# Reading a HEPN Domain's Surface Through Nanobody Substitutions

Target, a HEPN domain-containing protein from Planctomycetota: MSLSDVQRRHIVEVRLANAEQMLVDASNMLDGGSLRSAANRCYYAVFYAASALAMRDNRTFHKHSGVISYFDAAYVKTGRLSKELGGIIRRAFDQRCETDYDDLVELRRDEVSETLQQARRFVAEVKSLLQTT

Starting binder, a 120-residue nanobody: QVQLQESGGGSVQAGGSLRLSCVASGSDLRFEIMDWYRQAPGKQRELVAGITIRGTIAYGDFVKGRFTISRDNAKNTVYLQMDSLKPEDTAVYYCAAIRDVGFFDVDLYWGHGTQVTVSS

Folding the sequences together gives this model.
Amino acid sequence: MSLSDVQRRHIVEVRLANAEQMLVDASNMLDGGSLRSAANRCYYAVFYAASALAMRDNRTFHKHSGVISYFDAAYVKTGRLSKELGGIIRRAFDQRCETDYDDLVELRRDEVSETLQQARRFVAEVKSLLQTT
Amino acid sequence: QVQLQESGGGSVQAGGSLRLSCVASGSDLRFEIMDWYRQAPGKQRELVAGITIRGTIAYGDFVKGRFTISRDNAKNTVYLQMDSLKPEDTAVYYCAAIRDVGFFDVDLYWGHGTQVTVSS
């Protein structure tokens, strides 16, 4: 049985709210010096926001690369969202892959702080788009 | 395989209260979202309330503070406390559970429903 339009809208809202909560968690973890945890939350925030758009558009994917390609083609290349967001989601995916494969990857506070600012921008632009369309 | 079982429905006079429960059973019972929906005869199914695994809540506009959703993750149970019931709340109430699979797709499960009848 497929999702109803109401269920789909509810999931979109929940995924966006989860993205926002991940940003709050990331900020608290960064303040507490938990750099790997903060970076992890930033990556999830970006993917939750992108997946909210995919769910609104009734699109399903089996891999992160499918979501990234769709986001770029449907939103970045069309100008519906700024081109910088394409870089942010691709970087989030690359960094998640590196972190997953190498527990010894050293993270610097300034790098994680910048990642958080980029994740905040990503979520904010997606939220604005979902509210106006 | 997942099964959802609602309980707590019945008949009540306008202004009364009912408490619905929905228990999930089976395997892999970590649901990101548990919802209550209702459907009156001849009407479309509509969201009553939803609650995420983290406790974030959404209500349908018609609820206007009269209903309260809660969940007990240890018991895989979602509750709907319905107060100040009106005849227009008469419907079959359905439990739904949503498991989010890898950010890209969802598994959706429905209960069988429980009848709520509010007499004037």

The site combines helices with loops. In the starting complex, nanobody I33, Y37, L47, T52, I98 and V106 pack along the target's N-terminal stretch, from L3 to V14. In the nanobody's CDR3 loop, D100 forms a salt bridge with target R15, F103 meets target Y44 and Y48, and F104 lies against target F61 through H64 and V67. Numbering runs sequentially along each chain and follows no antibody scheme.

All structures and binding outcomes here are computed, and none has been measured. Each mutant is built on the best design so far, the incumbent, and compared with it.

## 1. R54->Y

The R54->Y mutant is predicted to be a far better binder than the starting design. Arginine at this CDR2 position only grazes target Q21, whereas tyrosine packs on target V14, A17 and N18 and hydrogen-bonds to N18. The helix offers both nonpolar surface and an amide, which plausibly suits a ring with a hydroxyl. The mutant becomes the incumbent.

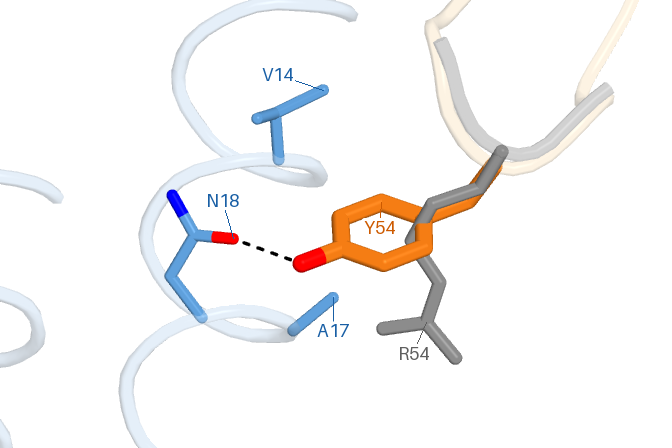
R54->Y beside target V14, A17 and N18, with the old binder laid onto the new pose; old side chains are gray, new ones orange and target residues blue. Here and below, any dashes link polar atoms that lie close in one sampled model; some don't hold up in repeat predictions, and the text doesn't count them.

## 2. G102->D

This mutant behaves as a compromised binder in the model. Glycine 102 in CDR3 has no steady contact, and aspartate merely brushes target R15. Elsewhere, nanobody I98 and V106 lose target I11, and D105 loses target T60. The cost may be indirect, through the way this version of the loop settles. The incumbent stays.

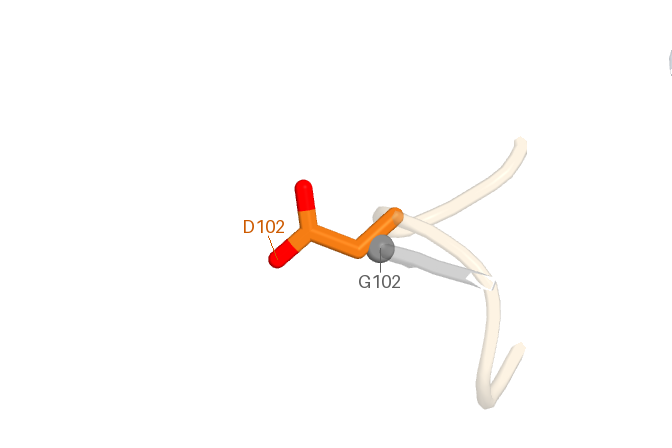
G102->D, with no target residue near enough to draw.

## 3. A58->T/G102->D

Predicted binding with this pair worsens. In CDR2, threonine turns alanine's glancing contacts into packing on target V6 and a hydrogen bond to target H10. Position 102 still has no steady partner, while nanobody F103 loses its backbone hydrogen bond to target S51 and D105 loses target T60. The CDR3 losses may outweigh the new contacts, and neither substitution is kept.

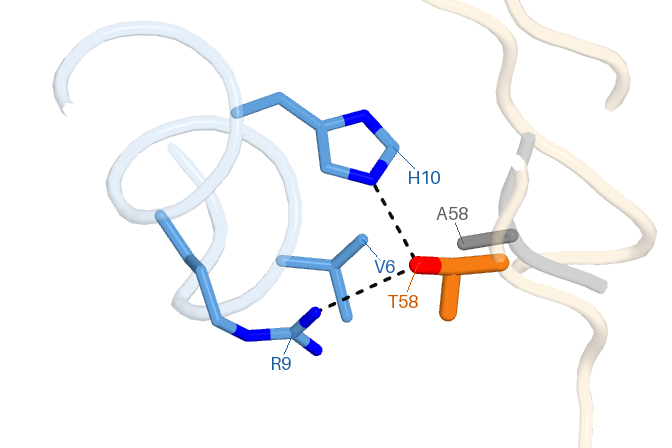
A58->T with target V6, R9 and H10.

## 4. A58->T/F103->G

The A58->T/F103->G mutant is computed to be a better binder than the incumbent. T58 again packs on target V6, now hydrogen-bonding to both R9 and H10. Glycine at 103 gives up phenylalanine's packing on target Y43, Y44, F47 and Y48, but keeps the backbone hydrogen bond to S51 and adds one to R15. Nanobody F104 trades target V67 for F47, V106 gains target M1, and D105 loses target T60.

The ring at 103 thus appears dispensable, although the gain cannot be assigned to either substitution alone. Both are carried forward.

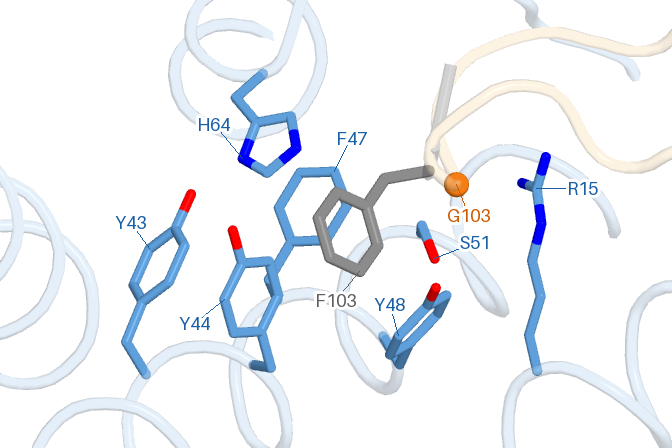
F103->G with target R15, Y43, Y44, F47, Y48, S51 and H64.

## 5. I33->V/F104->L

This mutant behaves as an improved binder in the prediction. Valine in CDR1 keeps isoleucine's packing on target H10 and I11. Leucine in CDR3 likewise keeps phenylalanine's contacts with target F47 and F61 through H64, including the bond between its backbone and that of F61. Nanobody I98 gains target L3 and D105 regains T60, while G103 loses target S51 and V106 loses M1.

Smaller side chains may let the surfaces seat more comfortably, but the contacts do not show which substitution matters. The pair joins the incumbent.

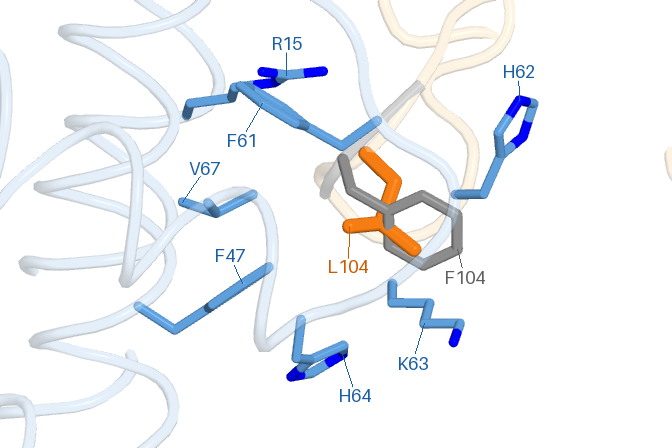
F104->L with target R15, F47, F61, H62, K63, H64 and V67.

## 6. I53->V

Predicted binding with I53->V holds. Both side chains pack on target V14 from CDR2, so isoleucine's extra carbon seems unnecessary. A hydrogen bond from nanobody T58 to target R9 appears without evident benefit. The incumbent retains I53.

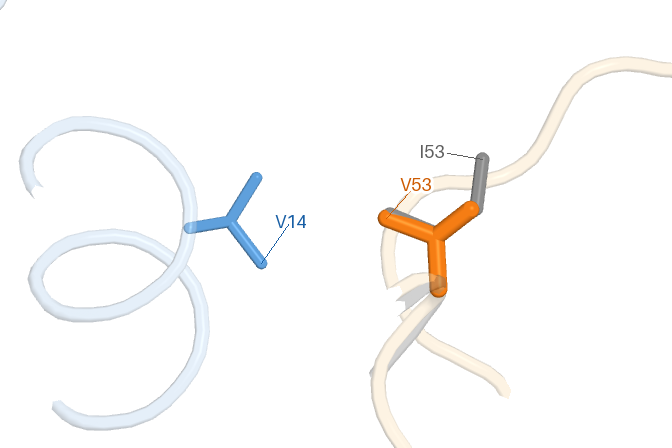
I53->V beside target V14.

## 7. I57->L/G102->A

The model makes this mutant about as good a binder as the incumbent. I57 in CDR2 has no steady contact, and leucine only skims target H10. Alanine at 102, like glycine, lightly touches target F47 and Y48, though it no longer reaches H64. Both positions seem peripheral, and neither substitution is adopted.

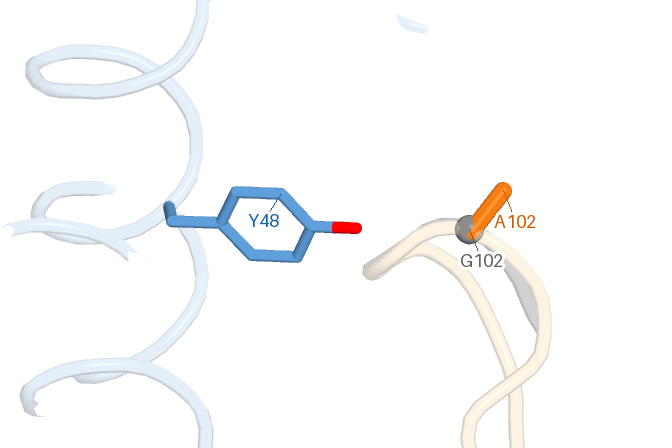
G102->A near target Y48.

## 8. V33->I/G102->Y

This mutant behaves as a compromised binder in the computation. The restored isoleucine packs on target H10 and I11 just as valine does. Tyrosine, for all its size, only brushes target F47 and Y48, and nanobody I98 loses target L3. That contact arrived with the pair containing V33, which hints that valine fits better, but tyrosine could also be responsible. The incumbent stands.

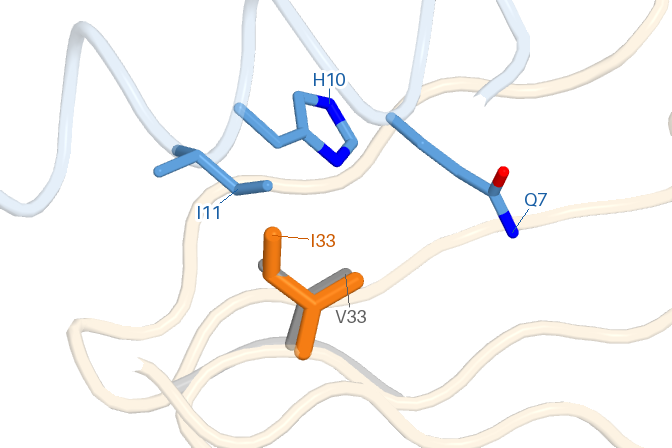
V33->I with target Q7, H10 and I11.

## 9. D35->R/G103->D

Predicted binding with this pair worsens sharply, and the model cannot place the nanobody with confidence. In the incumbent, D35 in CDR1 hydrogen-bonds to target Q7, and the backbone of G103 bonds to target R15. A long cation may not fit at 35, or a carboxylate may disturb the loop at 103. Without a reliable pose, neither explanation can be confirmed. Both substitutions are dropped.

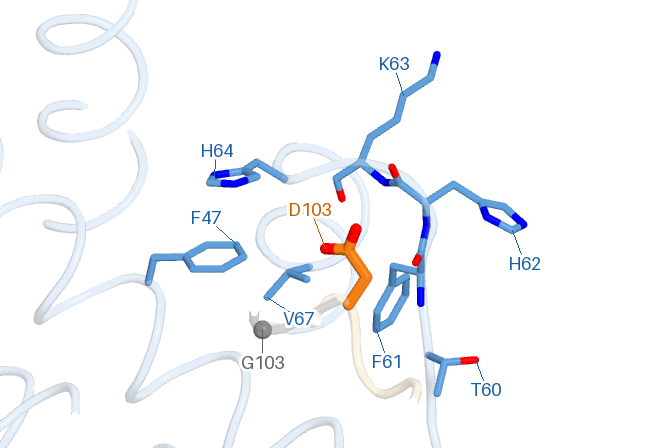
G103->D laid onto the earlier design's pose, with target F47, T60 through H64 and V67.

## 10. T52->S/V106->D

The T52->S/V106->D mutant is predicted to be a far worse binder than the incumbent. Threonine in CDR2 packs on target H10 and V14, while serine, lacking its methyl group, only grazes V14. Valine in CDR3 packs on target L3 and I11, while aspartate leaves both and just brushes H62. A charge is poorly suited to that nonpolar patch, though either loss of packing could contribute. Neither substitution is kept.

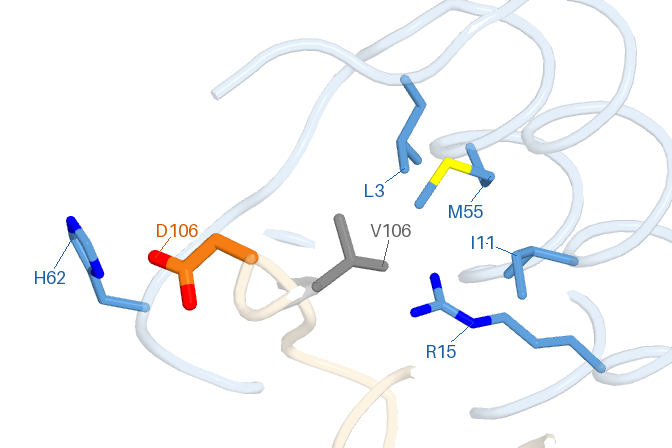
V106->D with target L3, I11, R15, M55 and H62.

## 11. T52->V

In the model, this mutant behaves as a binder equivalent to the incumbent. Valine replaces threonine's hydroxyl with a methyl and still packs on target H10, though no longer on V14. The small branched shape seems to matter more than the hydroxyl. T52 remains.

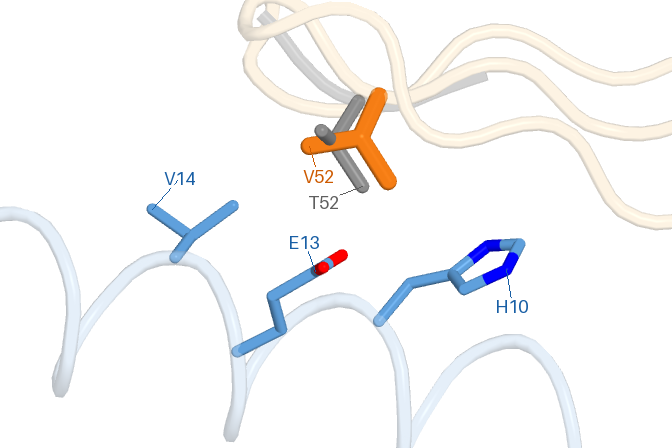
T52->V with target H10, E13 and V14.

## 12. G103->Y

Computed binding with G103->Y holds. Tyrosine packs on target R15, N18, F47 and Y48 and hydrogen-bonds to N18, and its backbone bonds to S51 in place of R15. Nanobody T58 gains a bond to target R9, but D100 loses packing on target R15 and L104 loses F47. The ring appears to gain partly at its neighbours' expense, so more contact brings no net advantage. G103 stays.

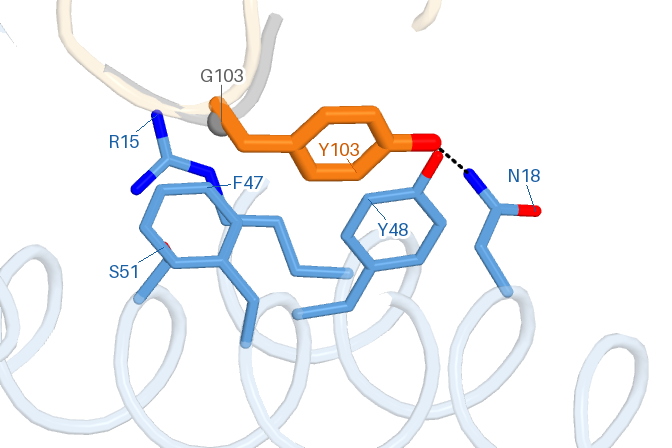
G103->Y with target R15, N18, F47, Y48 and S51.

## 13. D105->Y

The D105->Y mutant is expected to bind about as well as the incumbent. Aspartate at this CDR3 position packs on target T60, and tyrosine keeps that contact and adds H62. Neither the charge nor the added surface seems decisive. The incumbent is unchanged.

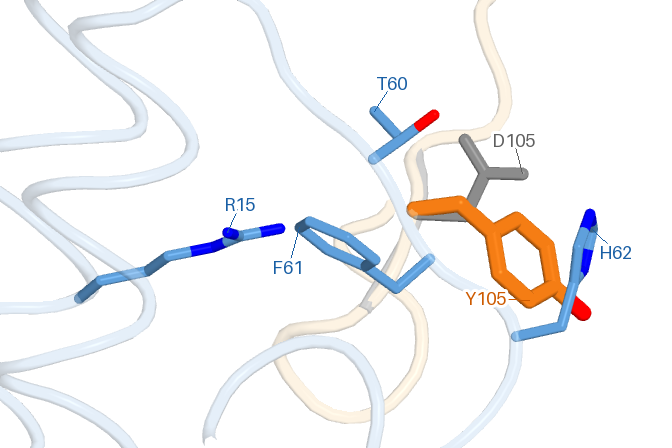
D105->Y with target R15, T60, F61 and H62.

## 14. L104->I/D105->P

This mutant behaves as a severely compromised binder in the prediction. Isoleucine keeps target H62, K63 and H64, but loses leucine's packing on F47 and F61 and the backbone bond to F61. Proline shifts position 105 from target T60 to F61. Farther away, nanobody V33, T58 and I98 lose target I11, V6 and L3, respectively.

Isoleucine branches close to the backbone and proline constrains it, so either could reshape CDR3 and unsettle the whole interface. Both are discarded.

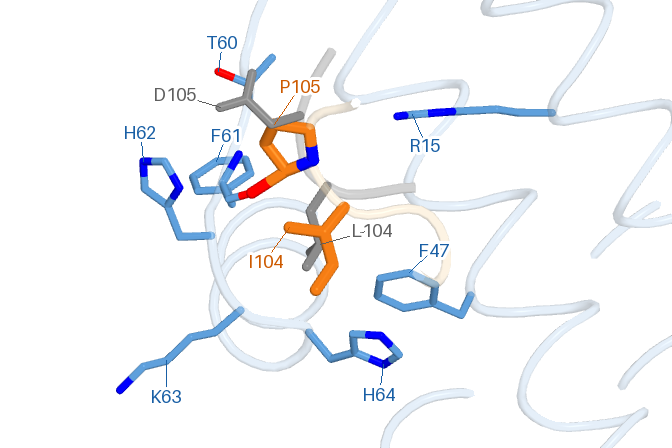
L104->I/D105->P with target R15, F47 and T60 through H64.

## 15. V33->A/L108->I

Modelled binding with this pair worsens greatly. Alanine loses valine's packing on target H10 and I11, retaining only a light touch on H10. At CDR3 position 108, isoleucine packs on target L3 as leucine does. A gap at 33 is the more visible explanation, although the two substitutions are not tested separately. The incumbent keeps V33 and L108.

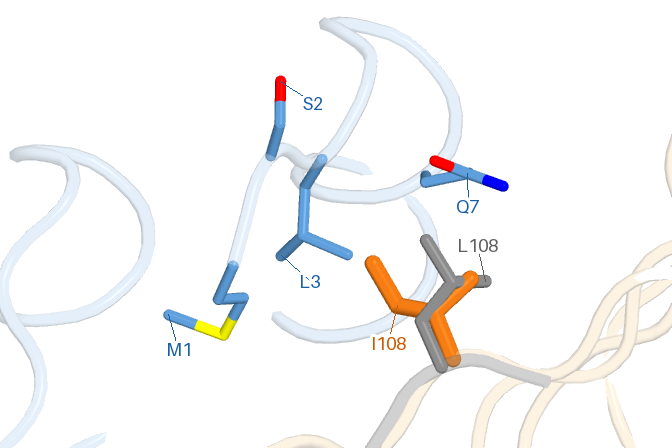
L108->I with target M1, S2, L3 and Q7.

## 16. T52->N/D100->W

This mutant is computed to be a far worse binder than the incumbent. Asparagine keeps target V14 but loses H10. Tryptophan packs on target R15 and Y48, giving up aspartate's salt bridge with R15 and its packing on I11. Nanobody D105 gains a hydrogen bond to target H62, but V33 loses target I11, and the backbone bonds from G103 to target R15 and from L104 to target F61 disappear.

Replacing a charge pair with a bulky ring probably displaces CDR3, and asparagine may add to the cost. Neither is kept.

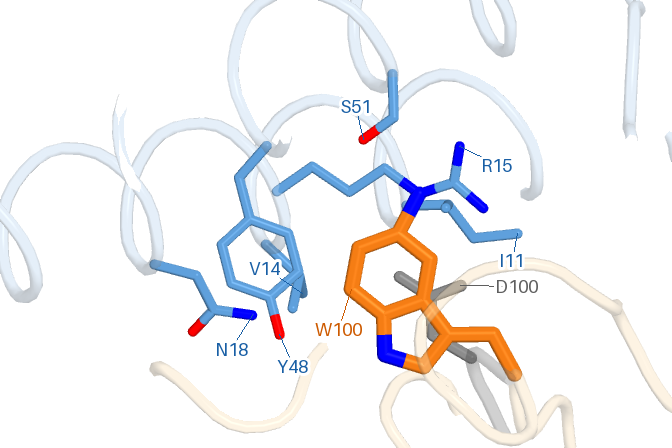
D100->W with target I11, V14, R15, N18, Y48 and S51.

## 17. G102->D

On the present incumbent, G102->D behaves as an equivalent binder in the model. Like glycine, aspartate only skims target F47 and Y48, and nanobody T58 gains a bond to target R9. The CDR3 losses of mutants 2 and 3 do not recur. Those mutants carried F103 and F104, so the earlier penalty may depend on the surrounding loop. G102 is retained.

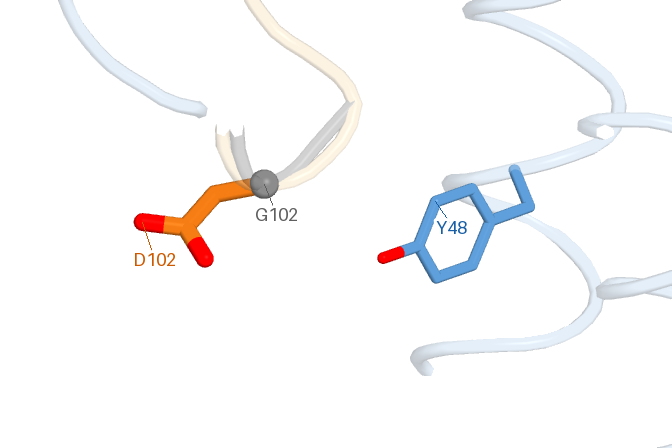
G102->D near target Y48.

## What the target asks of a binder

The best design carries I33->V/R54->Y/A58->T/F103->G/F104->L. It is predicted to bind far better than the starting nanobody, with a confidently modelled interface.

Final sequence: QVQLQESGGGSVQAGGSLRLSCVASGSDLRFEVMDWYRQAPGKQRELVAGITIYGTITYGDFVKGRFTISRDNAKNTVYLQMDSLKPEDTAVYYCAAIRDVGGLDVDLYWGHGTQVTVSS

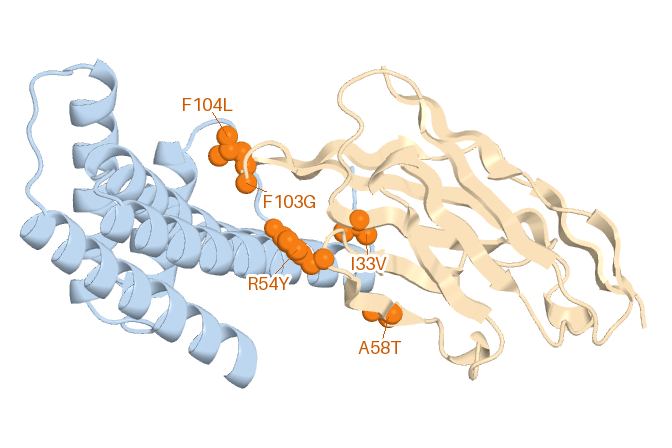
The final complex, with the target in pale blue, the binder in pale orange and side chains that differ from the start as orange spheres.

The predictions favor close, mostly nonpolar packing along the target's N-terminal helix. The clearest gain is tyrosine at nanobody position 54, covering target V14 and A17 and bonding to N18. Small branched side chains suit positions 33 and 52, against target H10, I11 and V14. The favored design also places T58 against target V6 and H10, D35 at target Q7, and I98, V106 and L108 around target L3.

In CDR3, the predictions favor aspartate at 100, paired with target R15, and leucine at 104, packed against target F47 and the F61 to H64 loop with its backbone bonded to F61. Positions 102, 103 and 105 tolerate some variety, but extra bulk there brings no predicted gain.

The changes to avoid are known only from paired substitutions, so each remains a suspect. They include trimming position 33 to alanine, placing serine or asparagine at 52, putting a charge at 106, and replacing D100 with a large ring. The predictions also disfavor isoleucine at 104 with proline at 105, and arginine at 35 with aspartate at 103.